Scientist: The target is methylmalonyl-CoA epimerase: MVTEGVACSIARVQARGIHHLGVAVEDLDAAVTTYERIFGARLEHRETVPDQGVEAASLKVGEGRVELLASLGEETPVGKFLNKRGPGMHHVAYEVADVRAAIDELAEQGVELVDEEPRQGLFGLEVAFLHPDAVDGVLSELVRHA

The starting design is an 83-residue minibinder: GKKFPPPGTPFALLIRRLYKISQRLFAKLMKANYPNYLAKKALEADPGNEGLKKVYEETRAKYKAAAKVYDKHNEYLEWVEKQ

Computed backbone of the complex, before any changes:
Amino acid sequence: MVTEGVACSIARVQARGIHHLGVAVEDLDAAVTTYERIFGARLEHRETVPDQGVEAASLKVGEGRVELLASLGEETPVGKFLNKRGPGMHHVAYEVADVRAAIDELAEQGVELVDEEPRQGLFGLEVAFLHPDAVDGVLSELVRHA
Amino acid sequence: GKKFPPPGTPFALLIRRLYKISQRLFAKLMKANYPNYLAKKALEADPGNEGLKKVYEETRAKYKAAAKVYDKHNEYLEWVEKQ
Repeated sequence: MVTEGVACSIARVQARGIHHLGVAVEDLDAAVTTYERIFGARLEHRETVPDQGVEAASLKVGEGRVELLASLGEETPVGKFLNKRGPGMHHVAYEVADVRAAIDELAEQGVELVDEEPRQGLFGLEVAFLHPDAVDGVLSELVRHA
Repeated sequence: GKKFPPPGTPFALLIRRLYKISQRLFAKLMKANYPNYLAKKALEADPGNEGLKKVYEETRAKYKAAAKVYDKHNEYLEWVEKQ
């Protein structure tokens, strides 16, 4: 199994897939309604998360997910994003088997991380963010269902 | 692109420490943020209420102080990363 065991150039951190697309919005209620109306999205969870300065909604859209993010203040990360960039695509989350292991391997490879340790994310996910410069300017998140 | 220092070097250890400090300051900022957010919403619903105005001003002062500390630290961290 050398070719399969070595995985034929497979990266050490293997994403199982895209878990969700994060989208920053000005008005969470209006955005949920818009996605429900236009795409037939289904609201799965909604959560206010003061320690991250965000109110968020997770929407199932076919086989994928969109995570809508509204800010709880101008000095929050989403608030700063909205002030600088306006509403729009915020981040992409990739599901991995083990966030701690992925962080350790990416750090050893010299990949710039925002989170050096896994932390509790939205909706019961365990998460870690990569710095946008590591992924061509795209804020990228590693996630695992806790 | 960015250059990551070799693990375990003094520079790499400094960067890790500065990120941990940033995480702690962010947590403090978020703890100050939510009471101010709630106070703002309460005042918007009853704008003439002097008690609510006082709570908003008090929570806003704490929030702004925490934000200043957090922003100053991150400016330093960004500067260090570019050395």

Where does it sit?

Colleague: Its first helix lies across the target loops around Asp51 and Leu72, passes target Pro77 and reaches target Glu116. Its second helix meets target Glu75 and Lys80. Every structure and outcome here is computed, and no binding has been measured. Each step alters the best binder so far, the parent, and is compared with it.

Scientist: What does p.Met30Gly do?

Colleague: It gives a large predicted loss. Met30, in the binder's first helix, nestles against target Asp51, Gln52 and Thr76. With glycine, no reliable binding pose emerges, probably because that packing disappears and the helix becomes more flexible.

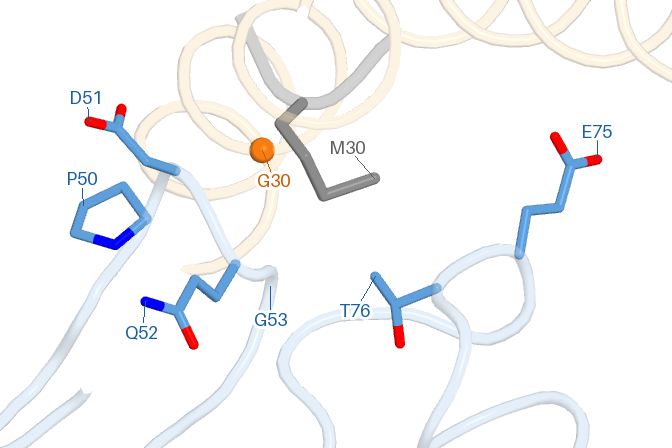
The p.Met30Gly site, with the old side chain gray, the new residue orange and target residues, including Asp51, Gln52 and Thr76, blue. Each close-up shows one of several predicted models, with close polar atoms joined by dashes; a bond that most other predictions lack is treated as absent in the text.

Scientist: And p.Phe26Lys, one turn earlier?

Colleague: That is a predicted loss. The binder's phenylalanine rests on target Pro77, whereas lysine only grazes that residue and target Asp51. Aromatic rings pack well against proline, and a flexible, charged chain is likely a poor replacement.

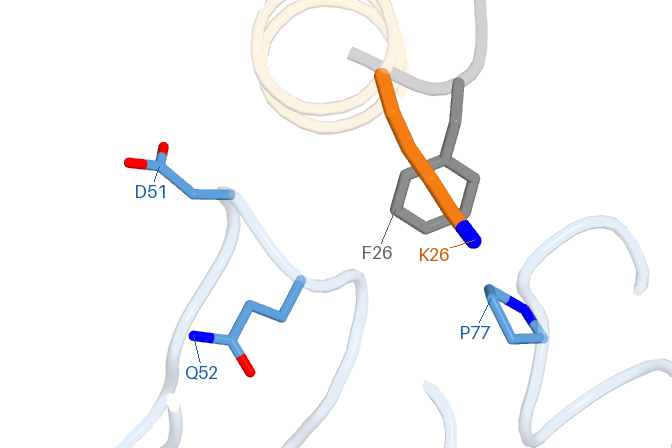
The p.Phe26Lys substitution beside target Asp51, Gln52 and Pro77.

Scientist: How about p.Asn33Leu/p.Ala67His, one in each helix?

Colleague: The pair brings a predicted loss. Binder Asn33 hydrogen-bonds to the backbone of target Leu72, while leucine can only lean against target Leu72 and Gly73. Binder His67 keeps alanine's contact with target Glu75 and adds a hydrogen bond. The lost backbone bond may outweigh those additions, but neither substitution is tested alone.

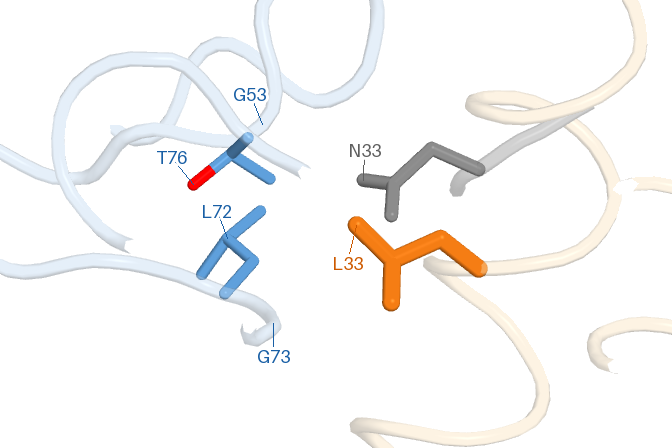
The p.Asn33Leu substitution near target Leu72 and Gly73.

Scientist: What happens with p.Phe4Tyr/p.Met30Glu?

Colleague: A large loss is predicted, and the binder cannot be placed with confidence. Its loop residue Phe4 only brushes target Leu113 in the parent, so position 30 is the likelier cause. Glutamate there would put a negative charge beside target Asp51.

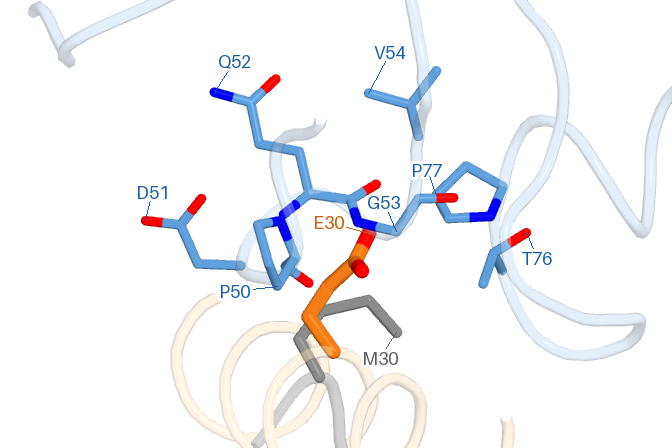
The p.Met30Glu substitution, laid onto the parent's pose, near target Asp51, Gln52 and Thr76.

Scientist: And p.Phe26Ser/p.Tyr37Met?

Colleague: This step also shows a large predicted loss, with no dependable pose. It removes the first-helix rings that cover target Pro77 and Leu72. Small, polar serine and flexible methionine may not replace those broad surfaces, though their separate costs are unknown.

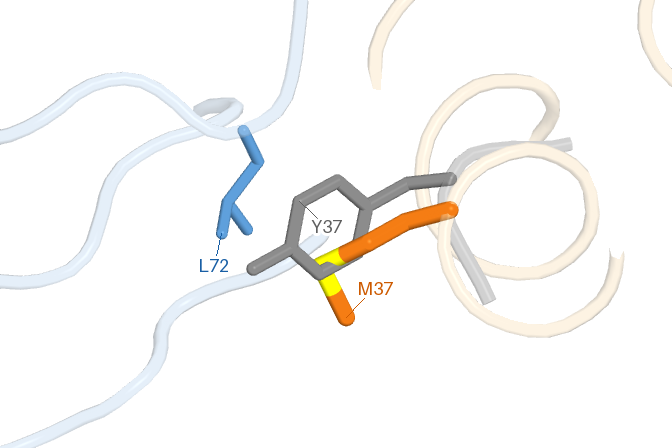
The p.Tyr37Met substitution, laid onto the parent's pose, beside target Leu72.

Scientist: What about p.Met30Tyr/p.Tyr37Ile?

Colleague: It comes out as a predicted loss, in a different pose. Binder Tyr30 lies against target Pro77, His90, Val114 and Phe129. Binder position 37 leaves target Leu72 for Asp51 and Gln52, methionine's former partners. The new shapes may fit the original arrangement poorly.

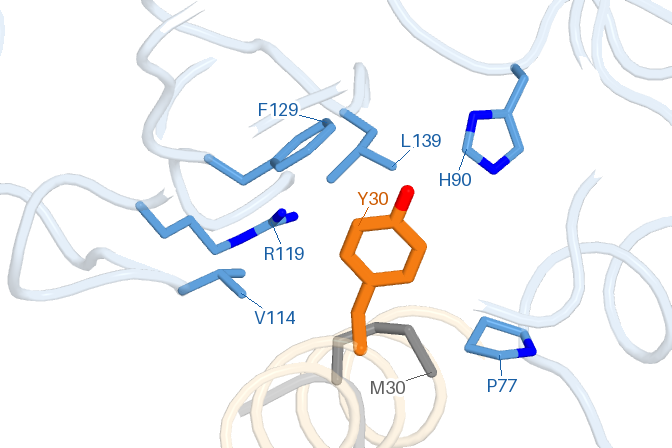
The p.Met30Tyr substitution near target Pro77, His90, Val114 and Phe129, with the parent laid onto the new pose.

Scientist: How does p.Arg16Tyr/p.Met30Ser fare?

Colleague: The predicted loss is large, and the binder's placement becomes uncertain. Tyrosine cannot reproduce the salt bridge from first-helix Arg16 to target Glu116, and serine lacks methionine's reach. Either could contribute.

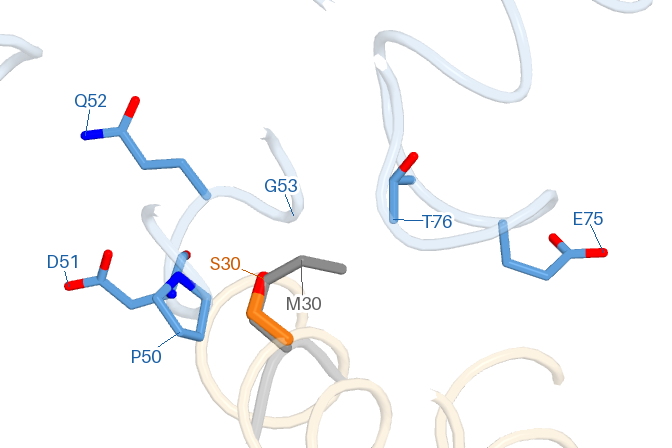
The p.Met30Ser substitution, laid onto the parent's pose, near target Asp51, Gln52 and Thr76.

Scientist: And p.Phe26Ile alone?

Colleague: That produces a large predicted loss, without a trustworthy pose. Hydrophobicity alone seems insufficient beside target Pro77. Isoleucine branches near the backbone and has no flat face, although the contacts do not explain why it fares worse than lysine.

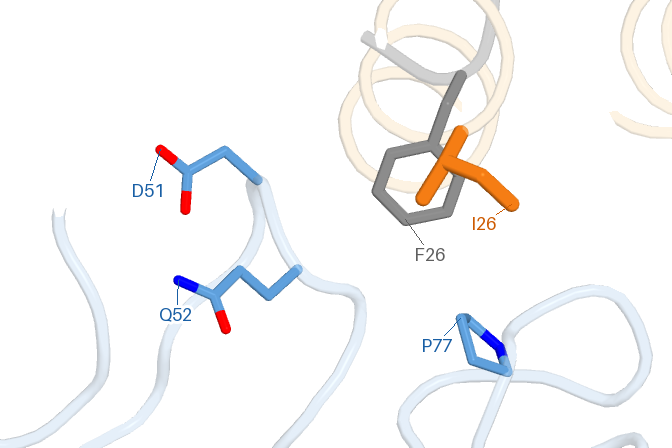
The p.Phe26Ile substitution, laid onto the parent's pose, beside target Asp51, Gln52 and Pro77.

Scientist: What does p.Phe26Tyr/p.Tyr70Arg give?

Colleague: A predicted loss. Binder Tyr26 stays against target Pro77 and adds a hydrogen bond to the backbone of target Gln52. In the second helix, however, arginine replaces a tyrosine that skims target Lys80, bringing positive charges together. Repulsion is a plausible cause, but the pair does not isolate it.

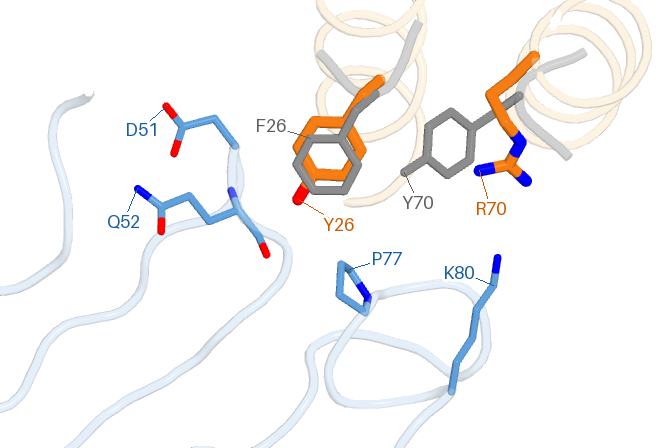
The p.Phe26Tyr/p.Tyr70Arg substitutions with target Gln52, Pro77 and Lys80.

Scientist: And p.Ile15Trp/p.Phe26Ala?

Colleague: Predicted binding is about unchanged, so the parent stays. Binder Ala26 gives up target Pro77 and hardly reaches target Asp51. Meanwhile first-helix Trp15 settles against target Glu116, where isoleucine has no lasting contact. Binder Tyr19 gains a hydrogen bond to the backbone of target Val114, and binder Lys20 presses against target Glu117. These additions may offset the missing ring.

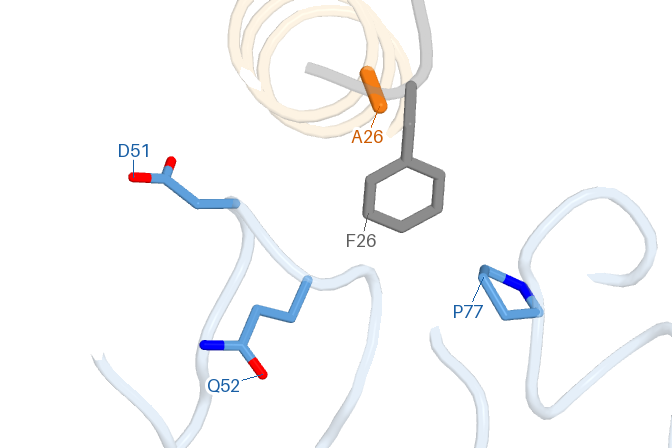
The p.Phe26Ala substitution beside target Asp51, Gln52 and Pro77.

Scientist: What about p.Phe4Leu/p.Tyr37Pro?

Colleague: A loss is predicted, and the pose changes. Neither new residue keeps a steady hold, so the faint touch on target Leu113 and the packing on target Leu72 both go. Proline may also distort the first helix.

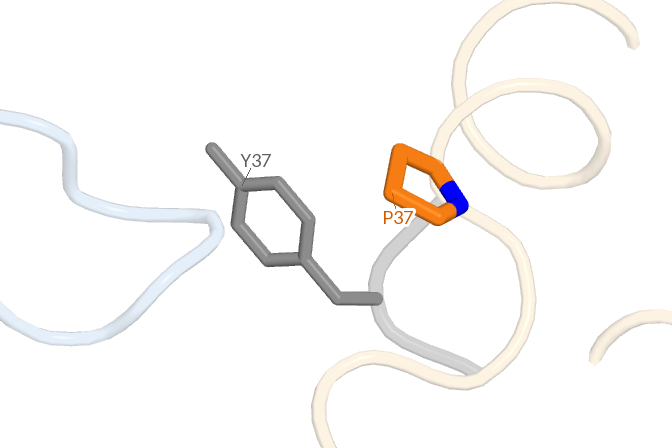
The p.Tyr37Pro substitution, with the parent laid onto the new pose and no target residue near enough to draw.

Scientist: And p.Lys20Arg/p.Leu29Tyr, both in the first helix?

Colleague: The prediction is essentially level, and neither is kept. Binder Arg20 turns a glancing contact with target Glu117 into a salt bridge, while Tyr29, like leucine, scarcely meets target Glu75. Binder Arg16 and Met30 also pick up packing against target Glu117 and Gly53, respectively. Extra contacts need not improve a design.

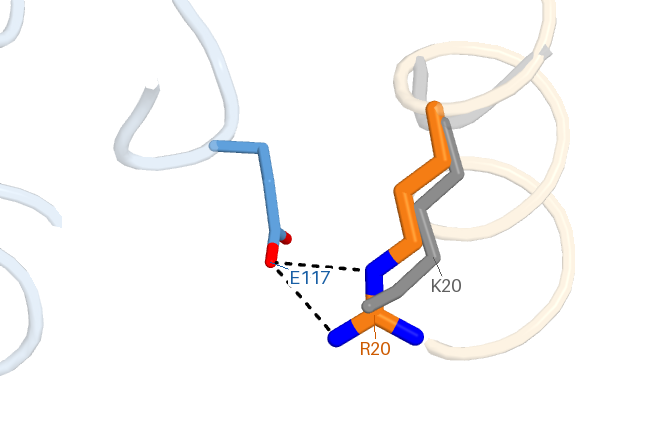
The p.Lys20Arg substitution beside target Glu117, with the parent laid onto the new pose.

Scientist: What comes of p.Phe4Arg/p.Phe26Asp?

Colleague: A large predicted loss, leaving no convincing pose. Aspartate removes the ring covering target Pro77 and might be repelled by target Asp51. Binder Phe4 only skims target Leu113, but its replacement could contribute too.

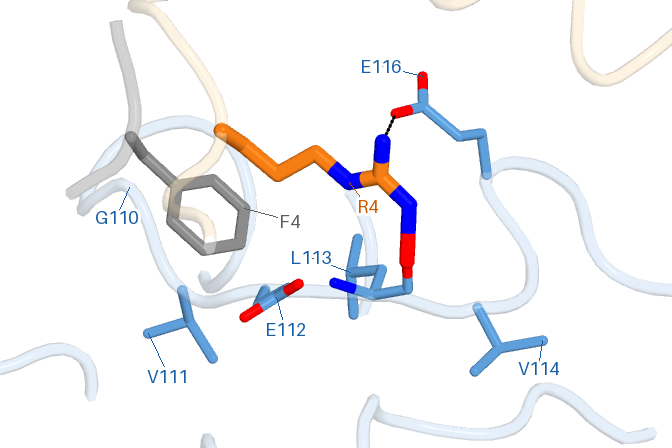
The p.Phe4Arg substitution near target Gly110, Glu112 and Leu113.

Scientist: How does p.Tyr63Asn/p.Lys64Tyr do, in the second helix?

Colleague: It gives a large predicted gain and becomes the parent. The contacts do not explain this. Binder Tyr63 lies against target Glu75 and hydrogen-bonds to its backbone, whereas Asn63 only grazes it. Position 64 has no stable target contact before or after, and binder Tyr34 loses its packing against target Thr48. Neither substitution can take the credit alone.

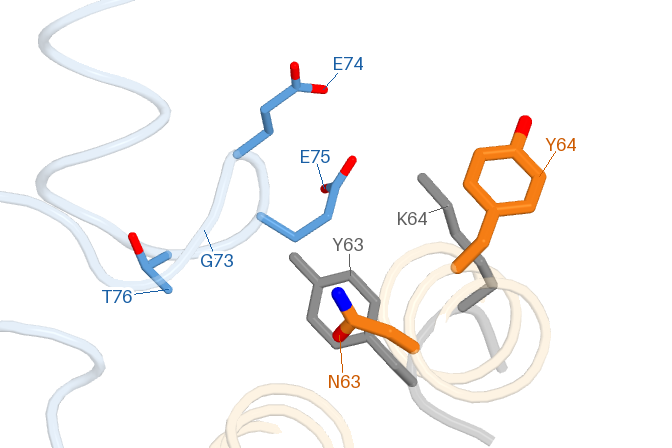
The p.Tyr63Asn/p.Lys64Tyr substitutions near target Gly73, Glu74, Glu75 and Thr76.

Scientist: And p.Tyr19Arg, in the first helix?

Colleague: Predicted binding holds about steady, so it is not carried forward. Tyrosine has no persistent target contact here, while arginine forms salt bridges with target Glu112 and Glu116 and hydrogen-bonds to the backbone of target Leu113. Binder Phe4 also settles on target Glu112. However, binder Glu81 now approaches that same glutamate, and repulsion may cancel the benefit.

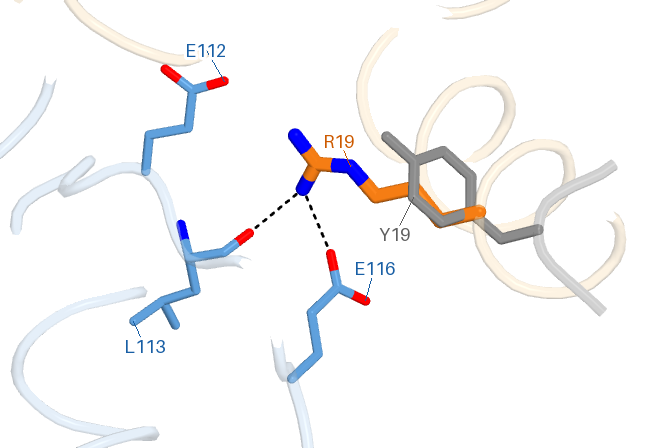
The p.Tyr19Arg substitution with target Glu112, Leu113 and Glu116.

Scientist: What does p.Glu81Arg do, near the second helix's end?

Colleague: It yields a predicted gain and is kept. The parent's glutamate has no lasting target partner. Arginine forms salt bridges with target Glu112 and Asp133, and both rests against and hydrogen-bonds to target His131. The pose shifts, bringing binder Phe4 against target Gly110 and Glu112, with a hydrogen bond between its backbone and that of Gly110. Positive charge appears to suit this acidic patch.

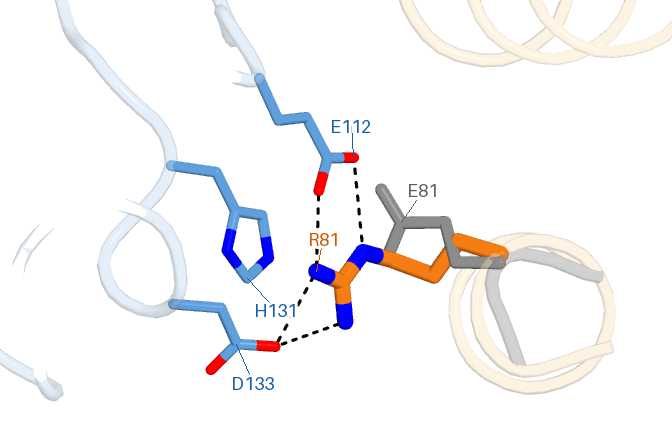
The p.Glu81Arg substitution with target Glu112, His131 and Asp133, with the previous parent laid onto the new pose.

Scientist: How about p.Pro7Arg/p.Tyr19Arg?

Colleague: A gain is predicted, and both join the parent. In the binder's loop, Pro7 lies against target Ala107 and Glu108; arginine keeps Ala107 and forms a salt bridge with target Asp104. Binder Arg19 turns tyrosine's hydrogen bond with target Glu112 into a salt bridge, retains packing on target Val114 and bonds to the backbone of target Leu113. It may help now that binder Glu81 is gone, but Arg7 could equally explain the gain.

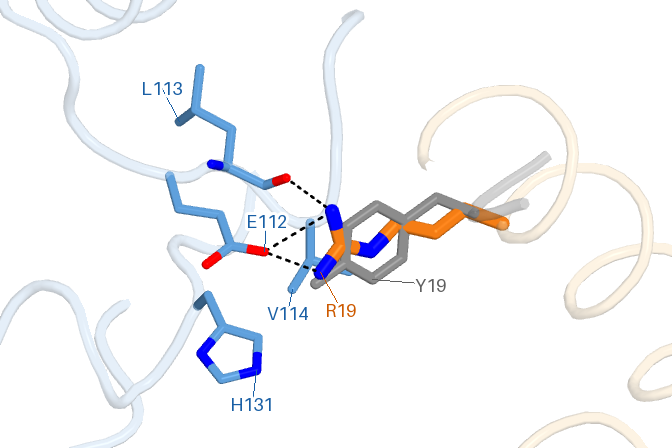
The p.Tyr19Arg substitution with target Glu112, Leu113, Val114 and His131.

Scientist: And p.Asn63Trp/p.Arg81His?

Colleague: Together they give a predicted loss. Binder Trp63 makes fuller contact with target Glu75 than asparagine does. Binder His81 touches target Glu112 and His131 and hydrogen-bonds to the former, but arginine's salt bridges vanish, and binder Met30 loses target Gln52. Shorter, mostly neutral histidine may be responsible, as may the return of bulk at position 63.

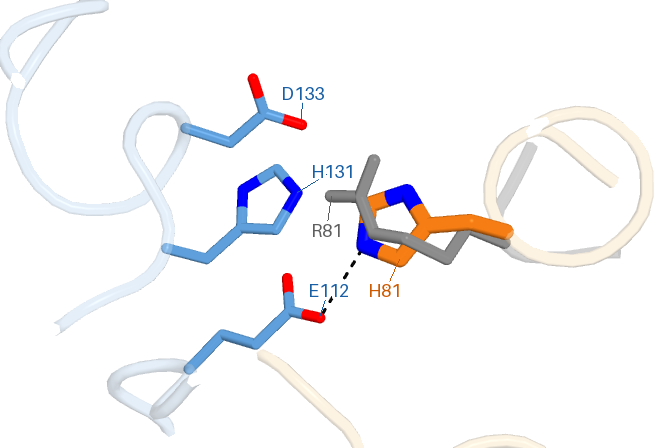
The p.Arg81His substitution beside target Glu112, His131 and Asp133.

Scientist: Which design ranks best overall?

Colleague: The one carrying p.Pro7Arg/p.Tyr19Arg/p.Tyr63Asn/p.Lys64Tyr/p.Glu81Arg, with a large predicted gain over the start and a confidently modelled interface. Its sequence is: GKKFPPRGTPFALLIRRLRKISQRLFAKLMKANYPNYLAKKALEADPGNEGLKKVYEETRAKNYAAAKVYDKHNEYLEWVRKQ

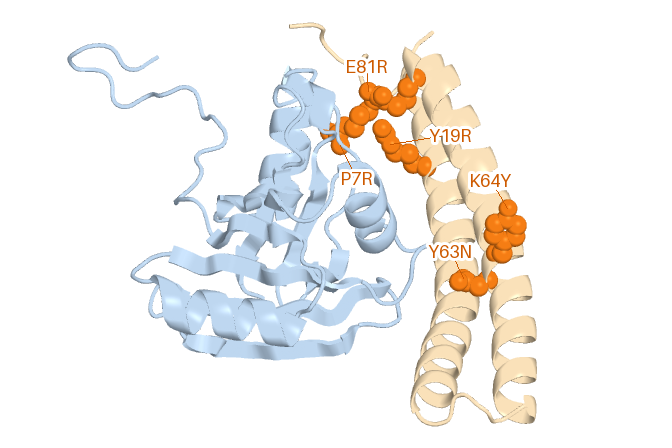
The final complex, with the target pale blue, the binder pale orange and side chains that differ from the start as orange spheres.

Scientist: What does this target want from a binder?

Colleague: The predictions favor a first helix with Phe26 against target Pro77, flexible Met30 among target Asp51, Gln52 and Thr76, Asn33 bonding to the backbone of target Leu72, and Tyr34 and Tyr37 covering that leucine. They also favor arginines facing the acidic surface: binder position 7 at target Asp104, 16 at Glu116, 19 at Glu112, and 81 at Glu112 and Asp133. Binder Asp71 and Lys82 pair with target Lys80 and Asp133, respectively. The binder's Asn63 and Tyr64 are favored together, for unclear reasons.

The predictions disfavor glycine at binder position 30 and lysine or isoleucine at 26. Paired substitutions also suggest avoiding other replacements of Met30, loss of the ring at 37, and like charges beside target Asp51 or Lys80.